Engineer: The target is a NUDIX domain-containing protein from Pseudonocardiaceae.

Target sequence: MNFQFAQKAVVIQDGALLMVRKSAEDPHNPNRWELPGGRMKSHESIDEHLCREIWEEVGLKVAPGRPLSIWSWTMNGGSGAVTVVAVARACDVLDGTITEDNRDEDDYLAESEWVPLDAVLGRDVIPSQEHVLREIVAASLLGASR

Starting binder sequence: SSEFSKEVLKILQKILQMMYEKLDDDEKKIYDEKRKEALKDEDGNPLPASTPVKVIVQKLLEMFLKLFDKFKDKFGGFFENN

Here is the predicted structure of the unmutated complex.
């Protein structure tokens, strides 16, 4: 079985979730919104990987925390189909403000945004992340009401 | 939701089985010990059968991340792009 591992960051501040939009050039999900993060590289720990991805994509320093969910999807690439397994992890902001200046152009990313929790599900989200985003929003609104 | 947690558990169990099948006998022993530890309360007692699925999912997810990080070199050729 051919598969890869990915991590996504769940960062919530002031009732808003950190999200990124895929650029129009993304071959699979053009213009769709998702959690920041990416596929893991060979020489990093899982914490080093997530910290690096978040710094590159949105310019924030984060402390990765507990896992919140796991899901998978299949991608068709140049070398055939790959199943990606992803874990969403709660992350706290340690430092910084959003910037796109650290990005690799091959990532196919456009703007980053703090999206109010009540607006998340109104965005055109990547289908593989829709169910996890619904759970994040529901859990965060329940916690806020307490 | 309870329905969402049940779906996550199904995916997680499949992925845990895939990891387990790539481990050697000594690594499987470590996995088995960590799984038992993950499913115990702070007093060392097994979690009761009535434990909510959401709690089971959280504990197994935490175990998965630690074990994946520990064994990731075994999966380097299949998980990571060089």
């Amino acid at each position: 079985m051919n598969f890869q591992f990915a991590q996504k960051a769940v960062v919530i501040q002031d009732g808003a979730l950190l999200m990124v939009r895929k650029s129009a050039e993304d071959p699979h999900n053009p213009n769709r919104w998702e959690l920041p993060g990416g596929r893991m590289k060979s020489h990093e720990s899982i914490d080093e990987h997530l910290c690096r991805e978040i710094w590159e994509e949105v310019g924030l320093k984060v402390a990765p925390g507990r896992p919140l969910s796991i899901w998978s999807w299949t991608m068709n690439g140049g070398s055939g189909a790959v199943t990606v397994v992803a874990v969403a992890r709660a992350c706290d902001v340690l430092d910084g403000t959003i910037t796109e200046d650290n990005r690799d152009e091959d990532d196919y990313l456009a703007e980053s945004e703090w999206v109010p929790l009540d607006a998340v599900l109104g965005r055109d989200v990547i289908p593989s992340q829709e169910h996890v985003l619904r759970e994040i929003v529901a859990a965060s609104l329940l916690g806020a009401s307490r | 939701s309870s329905e969402f947690s049940k779906e996550v558990l199904k995916i997680l169990q499949k992925i845990l089985q895939m990891m387990y099948e790539k481990l050697d006998d000594d690594e499987k022993k470590i996995y088995d010990e960590k799984r038992k530890e993950a499913l115990k309360d702070e007093d060392g007692n097994p979690l009761p059968a009535s434990t909510p699925v959401k709690v089971i999912v959280q504990k197994l997810l935490e175990m998965f991340l630690k074990l994946f990080d520990k064994f990731k070199d075994k999966f380097g050729g299949f998980f990571e792009n060089n």

Analyst: All structures and binding effects discussed here are computed predictions, not measurements.

Engineer: Does the binder mutant K54P/L65Y/F79Y improve on the starting design, our baseline?

Analyst: No, predicted binding declines sharply, with no reliable placement on the target. Binder Leu65, in helix 3, normally sits against target Ile46, Pro67, Val87 and Arg89, while binder Lys54 and Phe79 make little contact. Tyrosine may crowd that patch, or proline may disturb the helix; the effects can't be separated.

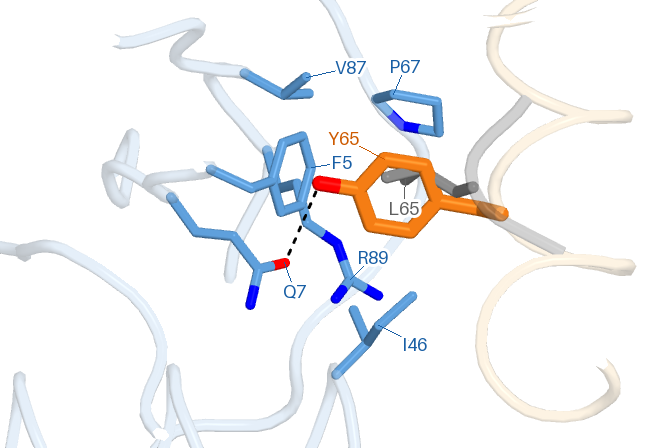
L65Y, with the old side chain gray, the new one orange, and target residues including Ile46, Pro67 and Val87 blue. Dashes in these pictures mark polar contacts in a single prediction; only those that persist from model to model count as bonds in the text.

Engineer: How would L61I/L65Y/D69E change the interaction?

Analyst: It is predicted to weaken it greatly, leaving no dependable complex. In the baseline, binder Leu61 rests on target Pro67, Ser69 and Ile70, and binder Asp69 hydrogen-bonds to the target's Ile46 backbone. The recurrence of L65Y makes it a suspect, though it isn't isolated.

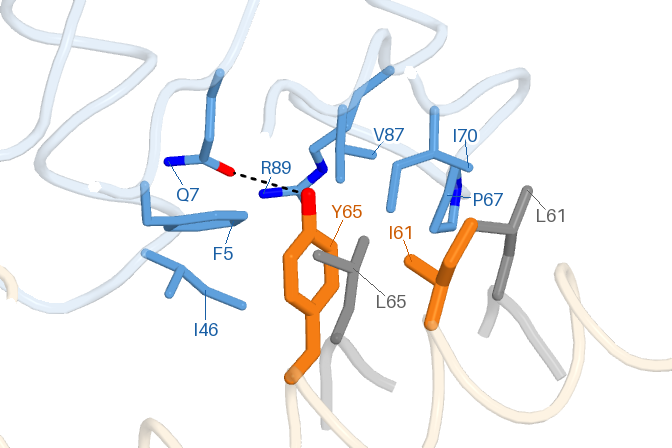
L65Y and L61I near target Ile46, Pro67, Ile70 and Val87.

Engineer: Does L12D/E62L/F79Y compromise binding?

Analyst: Yes, severely in the prediction, which finds no convincing pose. Binder Leu12, in helix 1, ordinarily covers target Ile70, and binder Glu62 lies against target Pro67. Putting a charged aspartate against a hydrophobic side chain is one plausible cost.

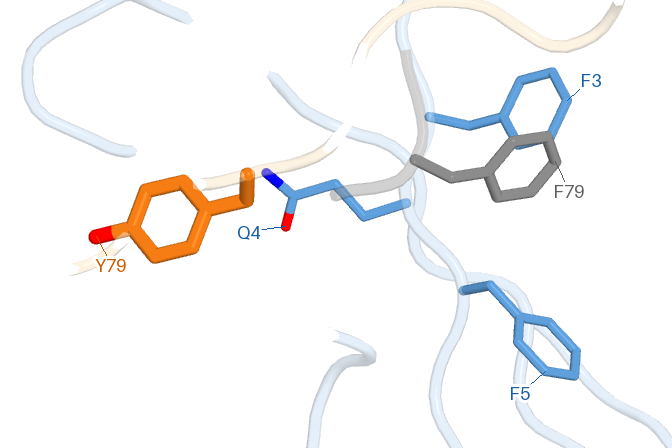
F79Y laid onto the baseline pose, near target Phe3, Gln4 and Phe5.

Engineer: Is binding worse or better with V8F/Q58E/K72L?

Analyst: Far worse, as modelled, and the binder's position becomes uncertain. Binder Gln58 normally hydrogen-bonds to target Arg66 and the Pro67 backbone, and glutamate cannot donate a bond to a backbone carbonyl. Binder Val8 only grazes target Ser69 and Ile70, while binder Lys72 leans on target Met40. Any of the changes could be responsible.

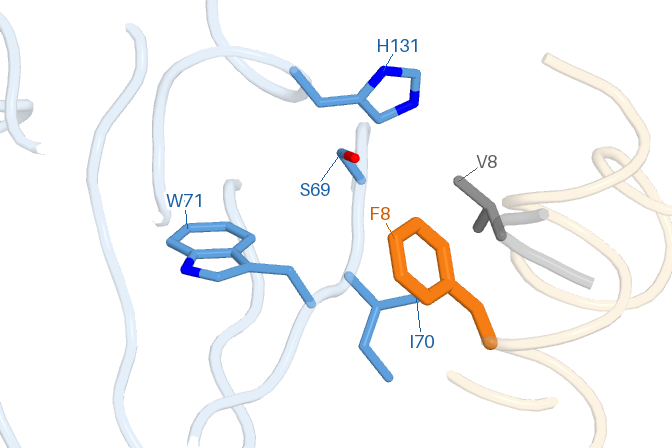
V8F beside target Ser69, Ile70, Trp71 and His131.

Engineer: Does L61I alone improve on the baseline?

Analyst: No, predicted binding declines. Isoleucine still meets target Pro67, Ser69 and Ile70, but binder Gln58 loses its bond to the Pro67 backbone and binder Leu65 leaves target Arg89, despite gains elsewhere. Branching nearer the backbone may shift how helix 3 sits.

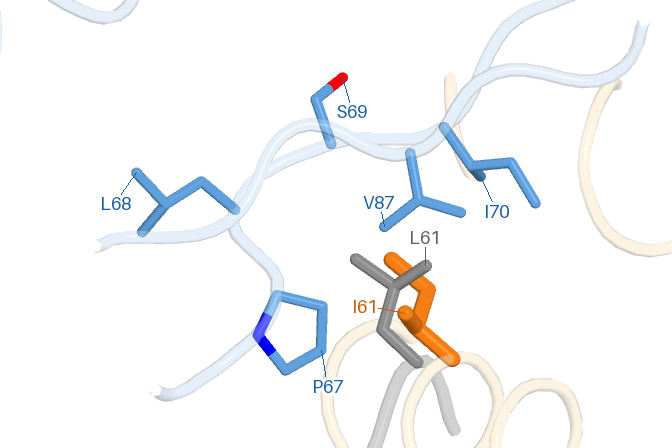
L61I among target Pro67, Leu68, Ser69, Ile70 and Val87.

Engineer: What would L61S do to the interaction?

Analyst: It is expected to weaken it. Serine keeps only the contact with target Pro67. Binder Ile15 and Phe64 also come away from target Ile70, and Phe64 from target Val87, suggesting that a small polar residue leaves this hydrophobic cluster underfilled.

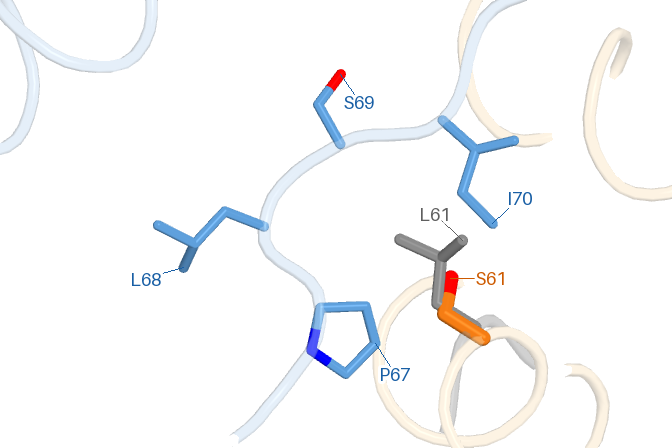
L61S next to target Pro67, Leu68, Ser69 and Ile70.

Engineer: Does D69P compromise binding relative to the baseline?

Analyst: Yes, the computed loss is large, and no credible complex forms. Binder Asp69 lies against target Ser45 and Ile46 and bonds to the latter's backbone. Proline removes the carboxylate and tends to kink helices, and either effect could explain the loss.

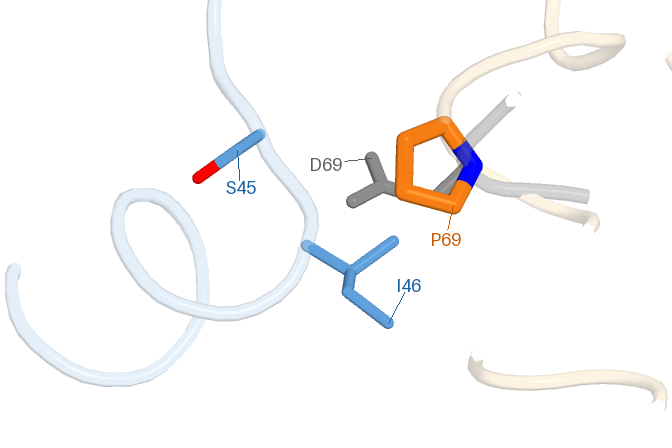
D69P superimposed on the baseline pose, by target Ser45 and Ile46.

Engineer: Is F68Y worse or better for binding?

Analyst: Much worse, by prediction. Binder Phe68, in helix 3, contacts target Phe5; tyrosine keeps that and adds target Met40 and Ile46, so the contacts don't explain the drop. Burying a hydroxyl among hydrophobic groups may be the cost.

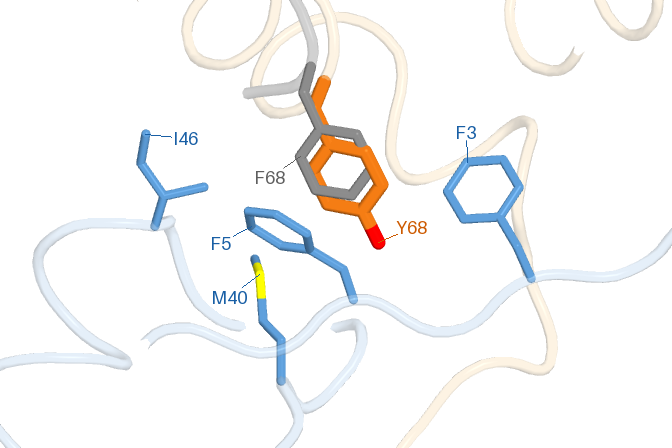
F68Y amid target Phe3, Phe5, Met40 and Ile46.

Engineer: Does the F68Q mutant have improved binding?

Analyst: No, predicted binding falls steeply, with no trustworthy pose. Glutamine replaces the ring that meets target Phe5 with a polar amide. Together with the tyrosine result, this suggests the site tolerates polar groups poorly.

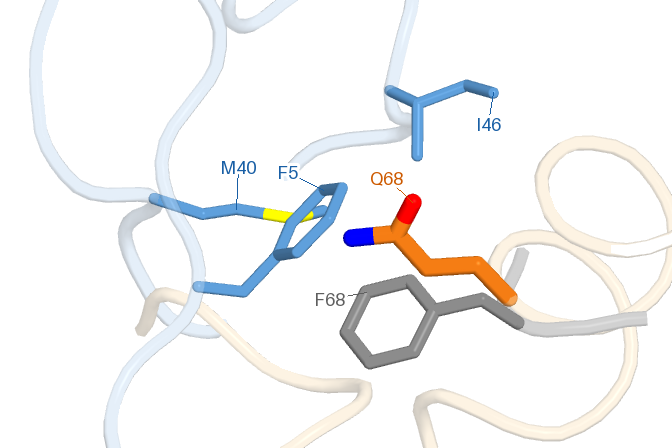
F68Q laid onto the baseline pose, near target Phe5, Met40 and Ile46.

Engineer: How would F4L/L12R/L65F affect the interaction?

Analyst: It likely wouldn't change it: predicted binding is about equal, so the baseline stays. In binder helix 1, Leu4 gives up Phe4's contacts with target His131, Val132 and Glu135. Binder Arg12 still covers target Ile70, and adds a hydrogen bond to Ser69 and a salt bridge to Glu135. Binder Phe65 additionally reaches target Phe5, but binder Phe64 loses target Phe5, Ile70 and Val87. Gains and losses may cancel.

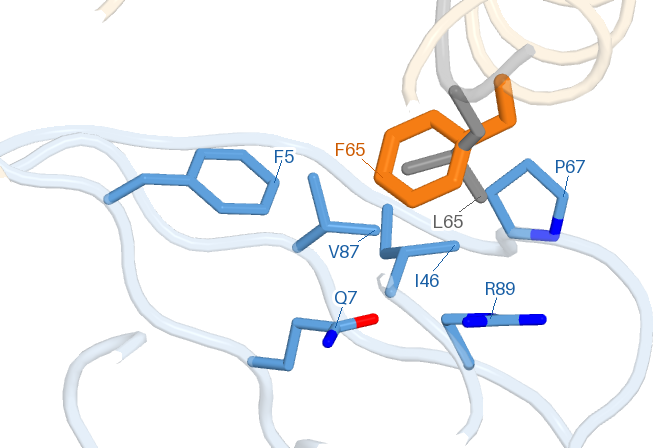
L65F surrounded by target Phe5, Ile46, Pro67, Val87 and Arg89.

Engineer: Does N82Q compromise binding?

Analyst: No, it's a predicted improvement, and this mutant becomes the baseline. At the end of the binder's tail, Asn82 has no lasting contact, whereas glutamine rests on target Lys41. Target His43 also gains a hydrogen bond from binder Asp73 and packing from binder Phe79. The longer side chain may help settle the tail along this target loop.

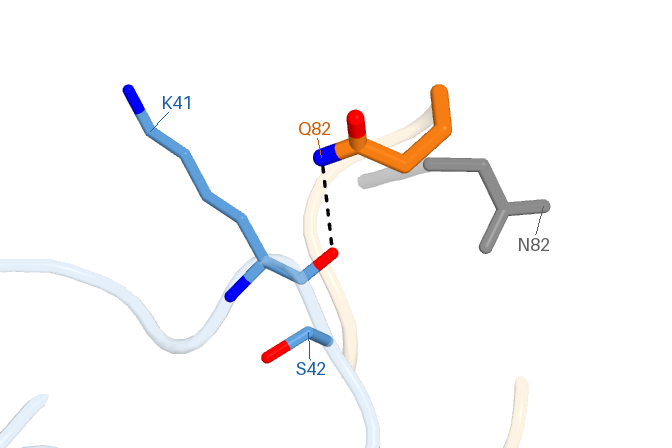
N82Q beside target Lys41 and Ser42.

Engineer: Is binding worse or better when F4Y is added?

Analyst: Better, as computed, so F4Y joins N82Q in the baseline. The ring stays against target His131 and Glu135, leaves Val132, and gains a hydrogen bond to target Ser69. Binder Ser1 also adds a bond to target Glu135. Unlike at binder position 68, the hydroxyl here appears to find a polar partner.

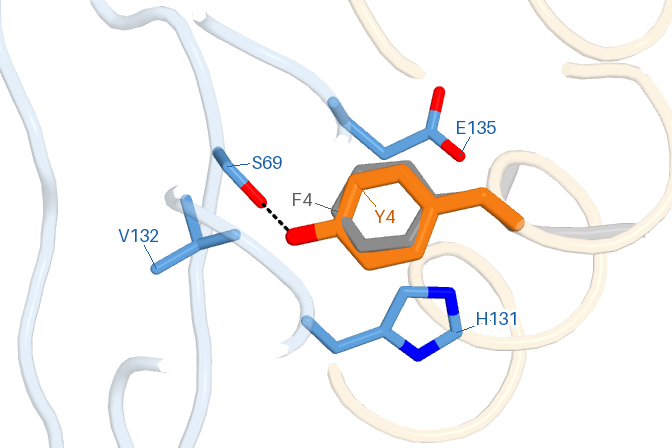
F4Y near target Ser69, His131, Val132 and Glu135.

Engineer: Compared with that baseline, does L61R/D69E/F78Q improve binding?

Analyst: No, predicted binding declines greatly, and the binder sits differently. Its Arg61 keeps target Ile70 but trades Pro67 and Ser69 for His131 and a salt bridge to Glu135. Binder Glu69 has no stable contact, and binder residue 78 goes from brushing target Phe3 and Gln4 to brushing target Ile12 and Asp92. A charge in the hydrophobic cluster may drive the rearrangement, though the other changes could contribute.

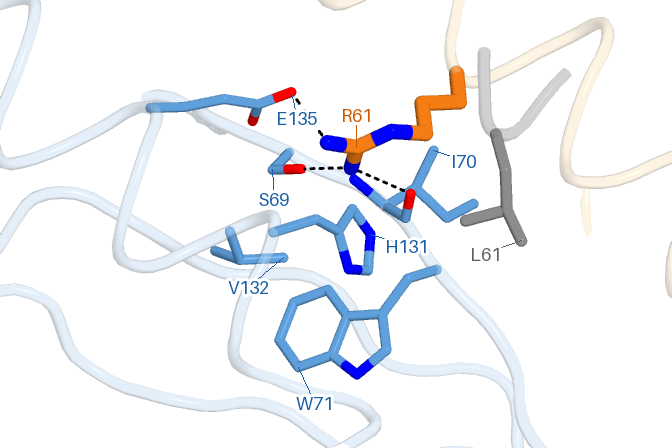
L61R, with the old binder laid onto the new pose, near target Ile70, His131 and Glu135.

Engineer: How would E62M/L65F/E80Q change the interaction?

Analyst: It is predicted to weaken it drastically, leaving no clear binding mode. In the baseline, binder Glu62 and Leu65 share target Pro67, and binder Glu80 lies against target Lys41. Removing acids near target arginines and lysine may hurt, as may extra bulk at position 65, but L65F was tolerated with other partners, so the cause is unresolved.

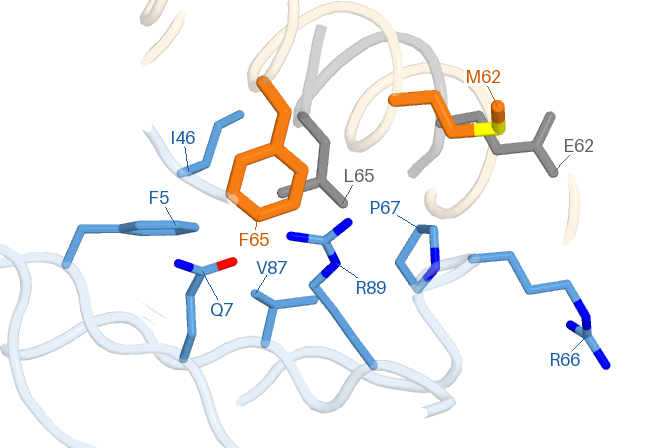
L65F and E62M near target Ile46, Arg66, Pro67 and Arg89.

Engineer: Does L61M compromise binding?

Analyst: Yes, modelled binding is worse. Methionine keeps leucine's contacts with target Pro67, Ser69 and Ile70 and adds Leu68, so the contacts offer no explanation. Holding a more flexible side chain still may carry a cost.

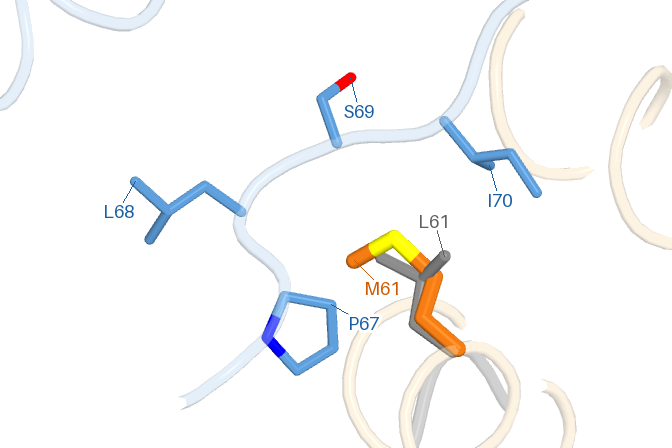
L61M against target Pro67, Leu68, Ser69 and Ile70.

Engineer: Is binding worse or better with M19F/L61M/D69E?

Analyst: Better, in the prediction, and all three changes are kept. Binder Phe19, in helix 1, skims target Phe3, where Met19 had no persistent contact. Binder Met61 again adds target Leu68, and binder Glu69 preserves aspartate's contacts with target Ser45 and Ile46, backbone bond included.

Elsewhere, binder Tyr4 bonds to target His131, and binder Leu65 and Lys72 pick up target Phe5 and Met40, respectively. Binder Ser1 loses its added bond, and binder Phe64 leaves target Val87. Since L61M alone is unfavorable, the gain seems to need one or both accompanying changes, but neither can be singled out.

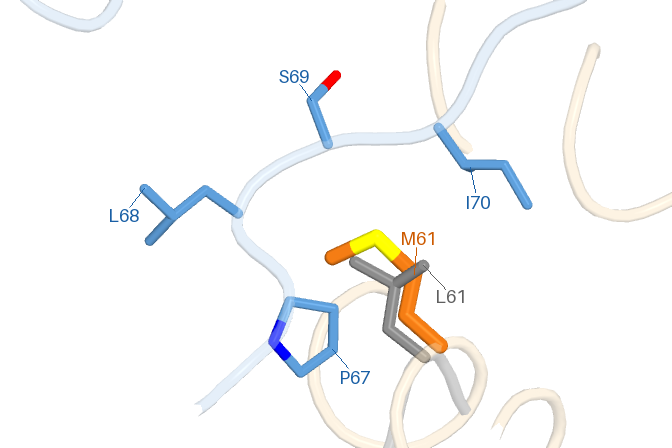
L61M alongside target Pro67, Leu68, Ser69 and Ile70.

Engineer: Which design is best overall?

Analyst: The one carrying F4Y/M19F/L61M/D69E/N82Q. It is predicted to bind far better than the start, with a confidently modelled interface.

Final sequence: SSEYSKEVLKILQKILQMFYEKLDDDEKKIYDEKRKEALKDEDGNPLPASTPVKVIVQKLMEMFLKLFEKFKDKFGGFFENQ

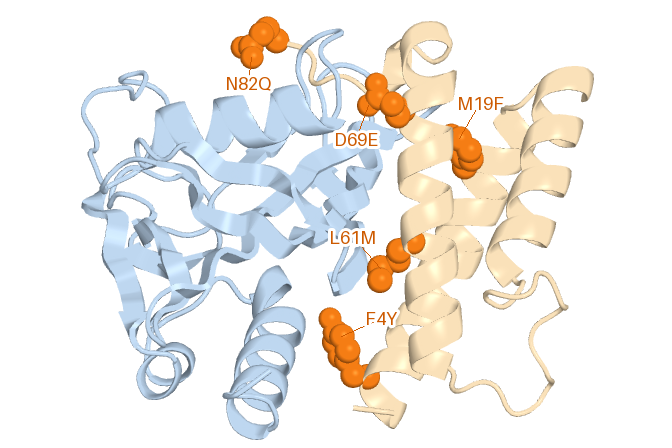
The whole final complex, with the target pale blue, the binder pale orange, and side chains that differ from the start as orange spheres.

Engineer: What does this target want from a binder?

Analyst: The predictions favor a hydrophobic core laid across the target's strands and adjoining residues. From binder helix 3, Met61, Phe64, Leu65 and Phe68 cover target Phe5, Met40, Ile46, Pro67 through Ile70, Val85 and Val87. From binder helix 1, Ile11, Leu12, Ile15 and Met18 meet target Trp71, Ile70, Val85 and Phe3. Position 61 prefers leucine among single changes, with methionine favored only alongside M19F/D69E, and position 68 prefers phenylalanine.

Around that core, they favor polar groups with partners: binder Tyr4 for target Ser69 and His131, binder Gln58 for target Arg66 and the Pro67 backbone, and an acid at binder position 69 for the target's Ile46 backbone. Binder Lys72, Asp73, Phe79 and Glu80 follow the target from Arg39 to Ser45. Glutamine is favored at binder position 82, although its own contact does not persist in the final model.

They disfavor isoleucine or serine at 61, tyrosine or glutamine at 68, and proline at 69. Binder Tyr65, Arg61, Asp12 and Glu58 also warrant caution, though they appear only in combinations. Extra contacts alone don't ensure better predicted binding; the favored pattern is a well-fitted nonpolar center with hydrogen bonds at its rim.